# Editing a nanobody against a bacterial Fe-S metabolism associated domain-containing protein

The target is a bacterial Fe-S metabolism associated domain-containing protein: MRKLPERLEEIIEDFNYCEGQEKLEYLLEFAESLPPLPNWLQGRQAEMDQVHECITPIFIYPEKKGDGFFFHFDIPQESPTVRGFGAVLQQAFDGATLAQLQAVPNEFYLKMGLQSVLSGQRLNGISAMLAHMKRLAADLSIQ

The starting nanobody, numbered sequentially along its chain: DVQLVESGGGLVQPGGSLRLSCAASESILSFILLAWYRQGPGEQRELVAVIKRDGSTTYADSVKGRFTISRDNAKNMVYLLMSNLRPEDTAVYYCNRGSPRPWGQGTQVTVSS

Backbone model:
């Protein structure tokens, strides 16, 4: 229950091998891996959850398959740092259970050292994105 | 999407050497990190060696001095030269760039008398 998802631990370790601006460059590699919305979700932004805490228009949609969760992100191409966070979150929690999601503190980016290369506003955005994912997963678990 | 395919594993005696190869389907020039991981029976996958784009390397304490990671950007290859192998090095070895891709099938290394 308190164990972090294995993929998140791997990502954290990888970031800790990066120093200074290498952390930002590595995050941008993740941005390149963020897939577009699947066809069945395109044009349905009104059904997605907007992360209002962020200036960047971020939309999240949860899927549940068994007891595992999967997340789709709609984030503008001109916001590559935010897209990088979306990709990290999507990958870290791919197939995660509700317990695994809830076990991760919203400030998990501190373990990656991202505070050394990102503004407080950006870091608050990451926390908000994860908080929204947790709420979405909890809501979907009741249904 | 970049595919990474591991090869070069096999059965070796303690003290032996092997070179593992990782072939990428696309250019690896821009990848900040390339790494080898391993997973022994019933164990979690652990990071073994990292090579950065600038050529610098880092190793897990358990393999320092015995393993060497390298990258050949022209051939889109990553290598792991393993020397003085021990039974504890027995595992399936995987390469990855850190971004999520499905893990490859890996390559089995078995160190046994």
């Amino acid at each position: 229950m308190r164990k972090l998802p294995e993929r998140l631990e791997e990502i954290i370790e990888d970031f800790n091998y990066c120093e200074g601006q290498e952390k930002l460059e590595y995050l941008l590699e993740f941005a390149e891996s963020l897939p577009p919305l699947p066809n069945w979700l395109q044009g349905r932004q009104a059904e997605m959850d907007q992360v209002h805490e962020c200036i960047t228009p971020i939309f999240i949609y949860p899927e549940k398959k068994g007891d595992g969760f999967f997340f789709h992100f709609d984030i503008p191409q001109e916001s590559p740092t935010v897209r990088g966070f979306g990709a990290v979150l999507q990958q870290a929690f791919d197939g995660a259970t509700l317990a695994q999601l809830q076990a991760v503190p919203n400030e998990f980016y501190l373990k990656m050292g991202l505070q050394s290369v990102l503004s407080g506003q950006r870091l608050n955005g990451i926390s908000a994105m994860l908080a929204h994912m947790k709420r979405l997963a909890a809501d979907l678990s009741i249904q | 999407d970049v595919q990474l395919v591991e090869s070069g594993g096999g059965l070796v005696q303690p003290g032996g050497s092997l070179r593992l190869s990782c072939a990428a389907s696309e250019s690896i020039l821009s990848f900040i990190l390339l790494a080898w991981y391993r997973q022994g029976p019933g164990e979690q996958r652990e990071l073994v060696a990292v090579i950065k784009r600038d050529g610098s390397t880092t190793y897990a304490d358990s393999v320092k001095g015995r393993f060497t990671i390298s990258r050949d950007n022209a051939k889109n290859m990553v290598y792991l030269l393993m020397s003085n192998l021990r039974p504890e090095d027995t595992a399936v070895y995987y390469c990855n760039r850190g971004s999520p891709r499905p893990w490859g099938q890996g390559t089995q290394v078995t160190v046994s008398s």

The structures and outcomes described here are a model's predictions, and none has been measured.

## The CDR1 and CDR3 loops

The I32K change is predicted to hurt binding badly. In the starting design, binder I32 in CDR1 rests against target E25, Y26 and E29, with a backbone hydrogen bond to E29. Lysine might seem a natural partner for those glutamates, but the model cannot place this variant reliably. A long, charged side chain may fit poorly beside the tyrosine ring. The start remains the working design.

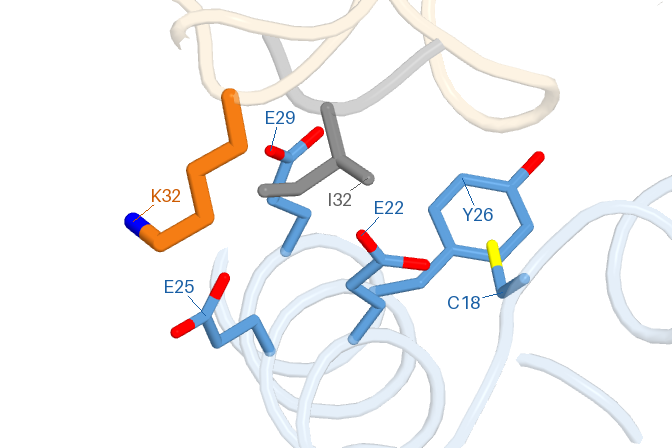
I32K near target E25, Y26 and E29, with the old side chain gray, the new one orange and the target's residues blue. Dashes in these pictures mark polar contacts in a single prediction; a bond that most other predictions lack is treated as absent in the text.

G98Y+P100D has the predicted consequence of weakened binding. In CDR3, binder G98 makes a backbone hydrogen bond to target R7, while binder P100 only grazes target R7, S33 and Q91. The variant has no dependable bound position. Tyrosine could crowd the loop, or aspartate could be repelled by this acidic surface, but the two effects cannot be separated. Neither edit is kept.

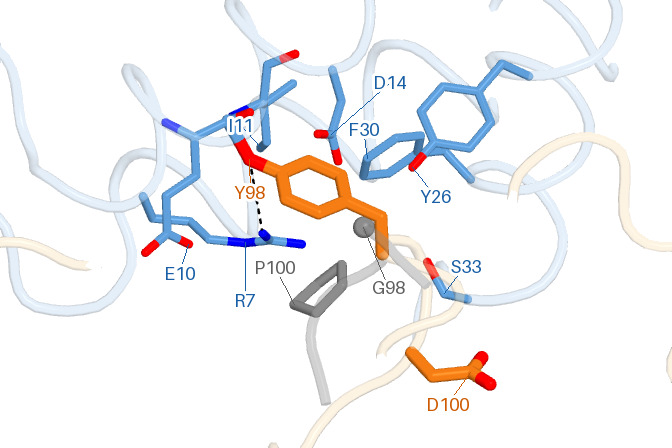
G98Y+P100D among target R7, Y26, F30 and S33.

Computed affinity after L33R+P100S stands about level with that of the working design. Binder L33 touches target D14, C18 and Y26, of which arginine retains only Y26. Binder S100 meets target F30, and framework Q44 gains a hydrogen bond to target E9, while binder I32 and R97 lose backbone hydrogen bonds. The gains and losses may offset each other, and the pair is left behind.

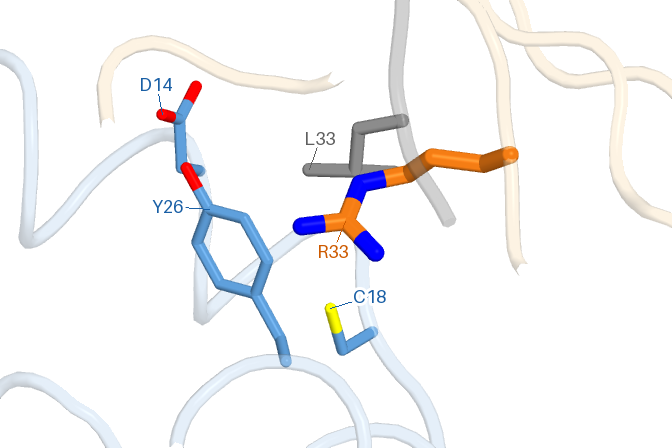
L33R beside target D14, C18 and Y26.

The S99T change is predicted to be neutral for binding. Binder S99 only skims target Y26, F30, S33 and Q91, and threonine sits just as loosely near target D14 and Y26. It keeps the hydroxyl and adds a methyl group that apparently finds little to do. The working design retains serine.

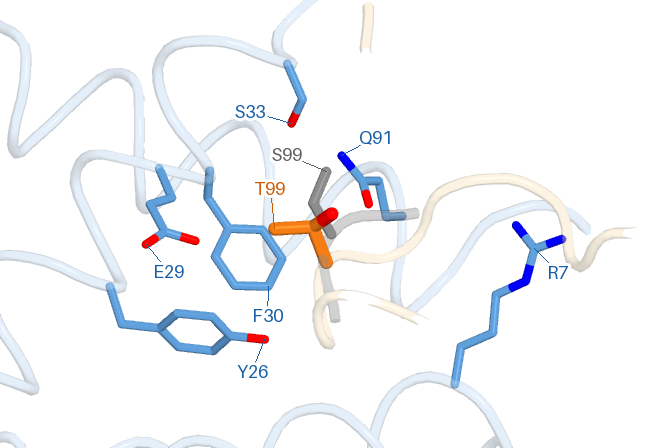
S99T near target Y26, F30, S33 and Q91.

## CDR1, CDR2 and the surface around target Y17

The expected consequence of S30R+T58F is strengthened binding. Binder S30 hardly reaches target E29, whereas the longer, positive arginine forms a salt bridge with target E32. In CDR2, F58 lies against target Y17 as threonine did, but offers it a broader, aromatic surface. Either edit could account for the gain, which comes even though binder R97 loses its bonds to target Y26 and E29. Both enter the working design.

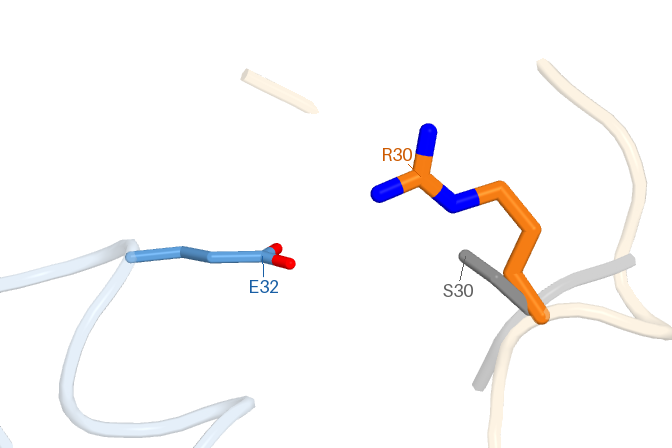
S30R with target E32.

After V50P+F58Y, modelled affinity roughly matches that of the working design. Both binder positions contact target Y17 before and after, while binder L33 slips away from target C18 and Y26. Proline is compact and nonpolar like valine, and tyrosine preserves the ring, which may explain the tolerance. The edits are not adopted.

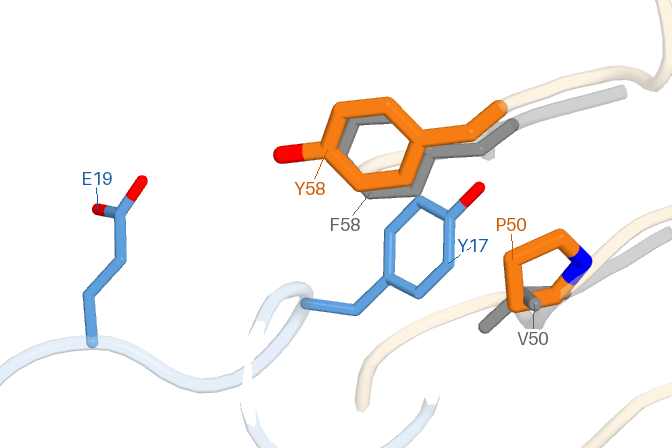
V50P+F58Y beside target Y17 and E19.

The I32N+L33T change hurts predicted binding severely. In the working design, binder I32 leans on target E22 and E25, and binder L33 spans target D14, Y17, C18 and Y26. With both made polar, the model finds no convincing way to dock the nanobody. Removing neighbouring hydrophobic side chains probably costs CDR1 its foothold, though neither edit can be blamed alone. Both are discarded.

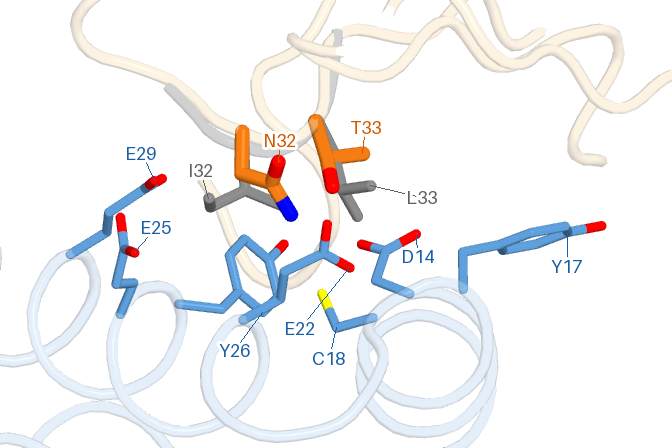
I32N+L33T laid onto the earlier design's pose, with target D14, Y17, E22, E25 and Y26.

I32V+R101N results in stronger predicted binding. Binder V32 keeps isoleucine's contacts with target E22 and E25 and the backbone hydrogen bond to E29, and it also reaches Y26. Binder R101 only brushes target Q91, and asparagine has no consistent partner in this model. The smaller branched side chain may seat CDR1 better, although binder L33 loses touch with target D14 and C18, and removing the arginine could matter too. Both edits are carried forward.

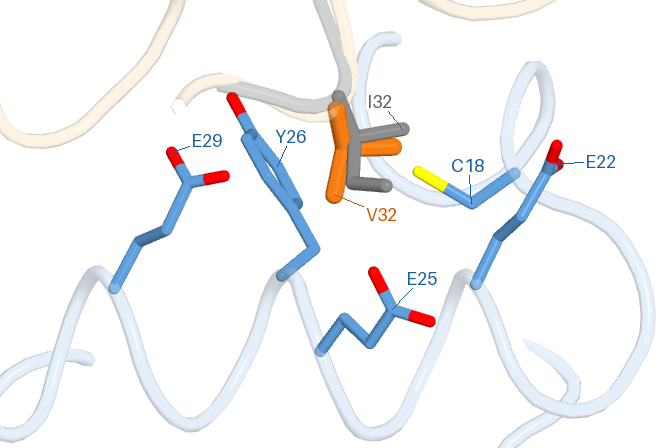
I32V among target E22, E25, Y26 and E29.

## CDR3 and the surface between target R7 and F30

Predicted affinity after V50M+S99I falls below that of the working design. Binder M50 stays against target Y17. Binder S99 by now touches target I11 and F30, with backbone hydrogen bonds to D14 and Y26; isoleucine keeps all of these and adds target R7 and E10. The contacts do not explain the loss, a reminder that touching more of the target need not mean fitting it better. The pair is dropped.

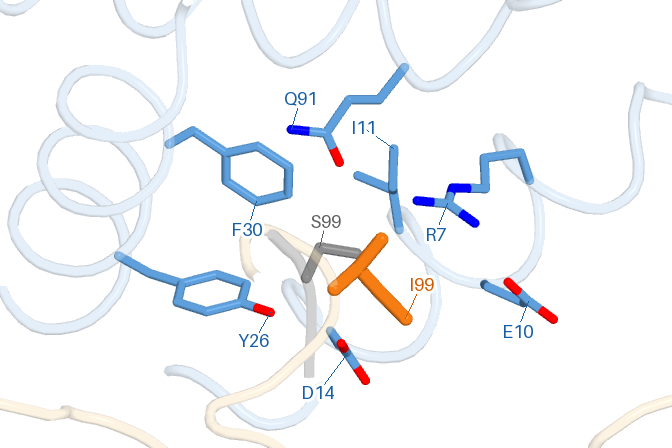
S99I among target R7, E10, I11 and F30.

The P100I change is predicted to help binding greatly. Binder P100 lies against target E29 and F30, and isoleucine extends that contact to Y26. CDR1 also engages more fully, with binder F31 meeting target E29 and binder L33 meeting target D14 and Y17. Because the edit comes alone, it earns the credit. A branched hydrocarbon plausibly suits the aromatic rings of target Y26 and F30, and removing proline may also let the loop settle. I100 joins the working design.

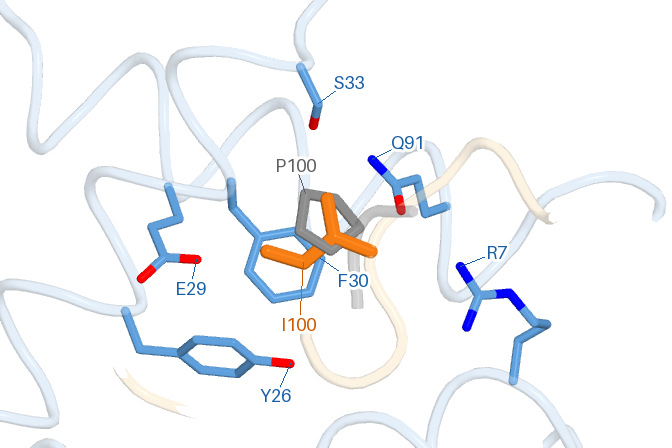
P100I beside target Y26, E29 and F30.

The modelled consequence of V50S+N101E is weaker binding. Serine at binder position 50 nearly loses contact with target Y17. Binder N101 now hydrogen bonds to target R7 and rests against Q91; glutamate makes a salt bridge with R7 but also brings its negative charge close to target D94. Lost nonpolar contact, charge repulsion or both may outweigh the new salt bridge. The working design is unchanged.

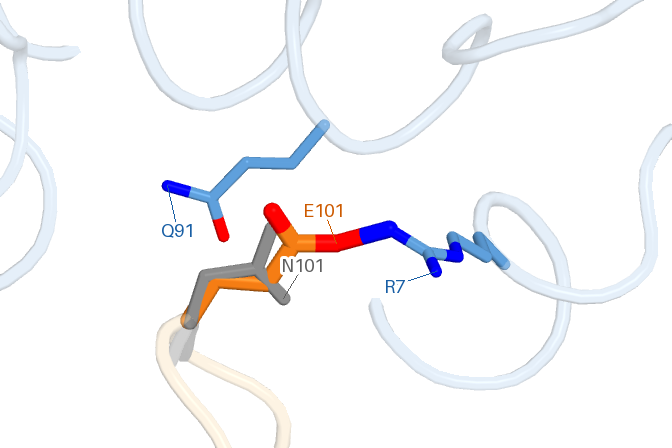
N101E with target R7 and Q91.

## The loops around target Y26

Expected affinity after L33I is about even with that of the working design. Binder I33 holds on to target D14 and Y26 but gives up Y17 and C18. Meanwhile, binder Y37 settles against target D14, and binder S99 against target I11. Moving the branch point of a hydrophobic side chain seems merely to redistribute contacts here, and leucine stays.

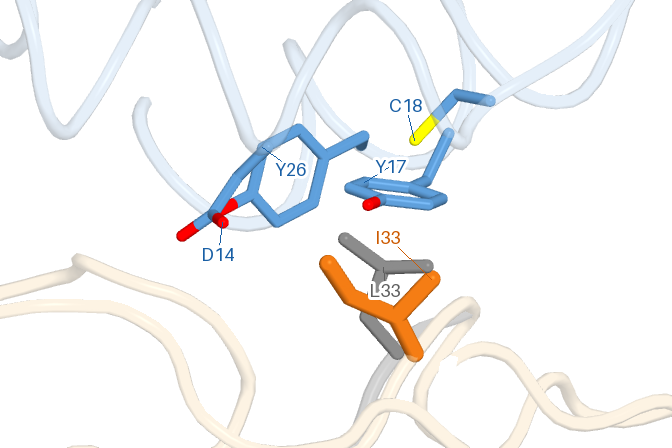
L33I among target D14, Y17, C18 and Y26.

The V32Q+R97K change is essentially neutral for predicted binding. Binder Q32 loses valine's contact with target Y26 but hydrogen bonds to E25 and keeps the backbone bond to E29. Binder K97 gives up arginine's salt bridge with target E32 and only brushes Y26. The new hydrogen bond may compensate, suggesting that position 32 can accept a neutral polar side chain that reaches a partner. Neither edit is retained.

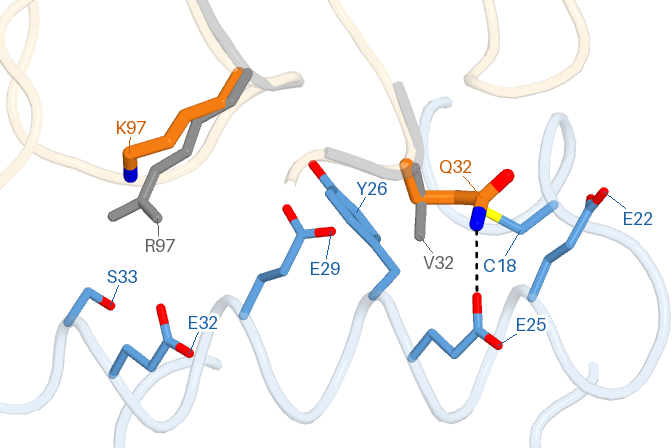
V32Q+R97K near target E25, Y26, E29 and E32.

R53N+I100Y leads to weakened binding in the model. Binder R53 forms a salt bridge with target E25, whereas the shorter, neutral asparagine makes no lasting contact. Binder Y100 still covers target Y26, E29 and F30 and adds a hydrogen bond to E29, but binder R97 loses its salt bridge with target E32. The cost may lie in the missing charge pairs or in accommodating the larger ring. The variant is set aside.

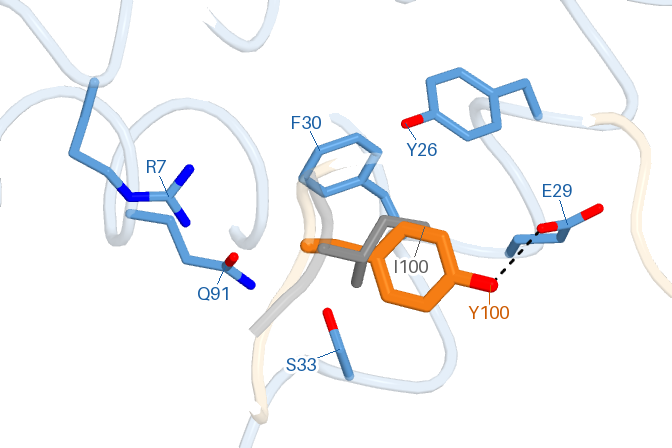
I100Y beside target Y26, E29 and F30.

Computed affinity after V32K+I100T stands far below that of the working design. Binder K32 gains a salt bridge with target E25 but leaves Y26. Binder T100 keeps target F30 while losing Y26 and E29. Both edits thus withdraw hydrophobic contact from the same tyrosine, a likely reason for the drop and one consistent with I32K. Their separate shares are unknown, and neither is kept.

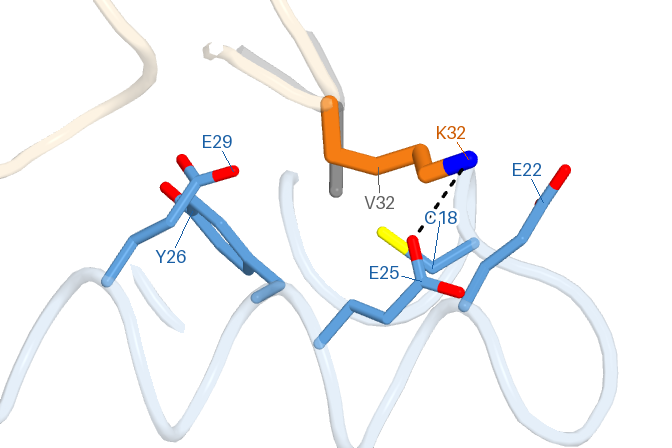
V32K among target E22, E25, Y26 and E29.

The I100L+N101K change is expected to hurt binding. Binder L100 touches target Y26, E29 and F30, just as isoleucine does. Binder K101 loses asparagine's hydrogen bonds to target R7 and Q91 and places a positive charge beside R7. That makes lysine the more obvious suspect, although leucine's different shape could contribute. The working design keeps I100 and N101.

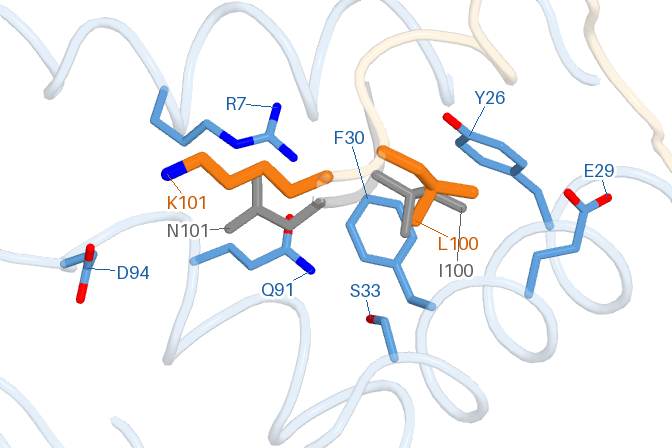
I100L+N101K with target R7, Y26, F30 and Q91.

## The whole interface

The best design carries S30R+I32V+T58F+P100I+R101N. It is predicted to bind far better than the start, and its interface is modelled with confidence.

Its sequence: DVQLVESGGGLVQPGGSLRLSCAASESILRFVLLAWYRQGPGEQRELVAVIKRDGSTFYADSVKGRFTISRDNAKNMVYLLMSNLRPEDTAVYYCNRGSINPWGQGTQVTVSS

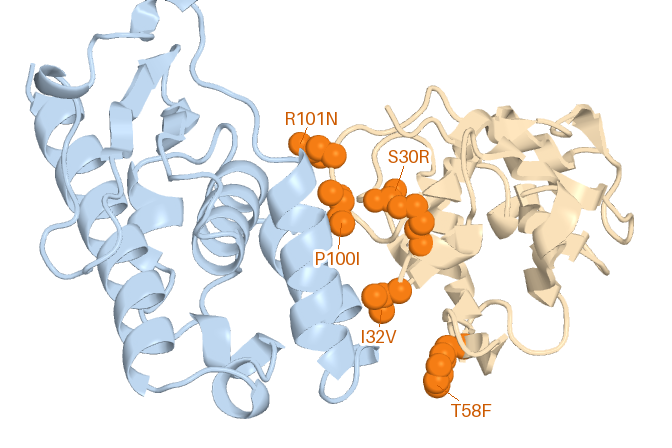
The whole final complex, with the target pale blue, the binder pale orange and the side chains that differ from the start as orange spheres.

The predictions favor hydrophobic contact with the target's aromatic residues. The clearest case is isoleucine at binder position 100, against target Y26 and F30. Binder V32 and L33 also meet target Y26, while binder L33, L47, V50 and F58 gather around target Y17. A compact nonpolar residue appears to suit binder position 50 and an aromatic one position 58, although both were only edited alongside other positions. Binder position 33 tolerates some variation.

Around these contacts, the favored design pairs positive side chains with the target's glutamates: binder R30 and R97 with target E32, R45 with E10, K52 with E22, and R53 with E25. Neutral polar residues supply hydrogen bonds, from binder Y37 and S99 to target D14 and from binder N101 to target R7 and Q91.

On the binder, the predictions argue most directly against lysine at 32, despite the acids nearby. From paired edits, they also caution against making 32 and 33 small and polar together, putting lysine or glutamate at 101, and moving 50 to serine or methionine. Bulky residues at 98 or 99, aspartate, threonine or tyrosine at 100, and the loss of R53 likewise appear only in variants with weaker predicted binding. Overall, the predictions favor adding a salt bridge only where it leaves the hydrophobic contacts largely intact.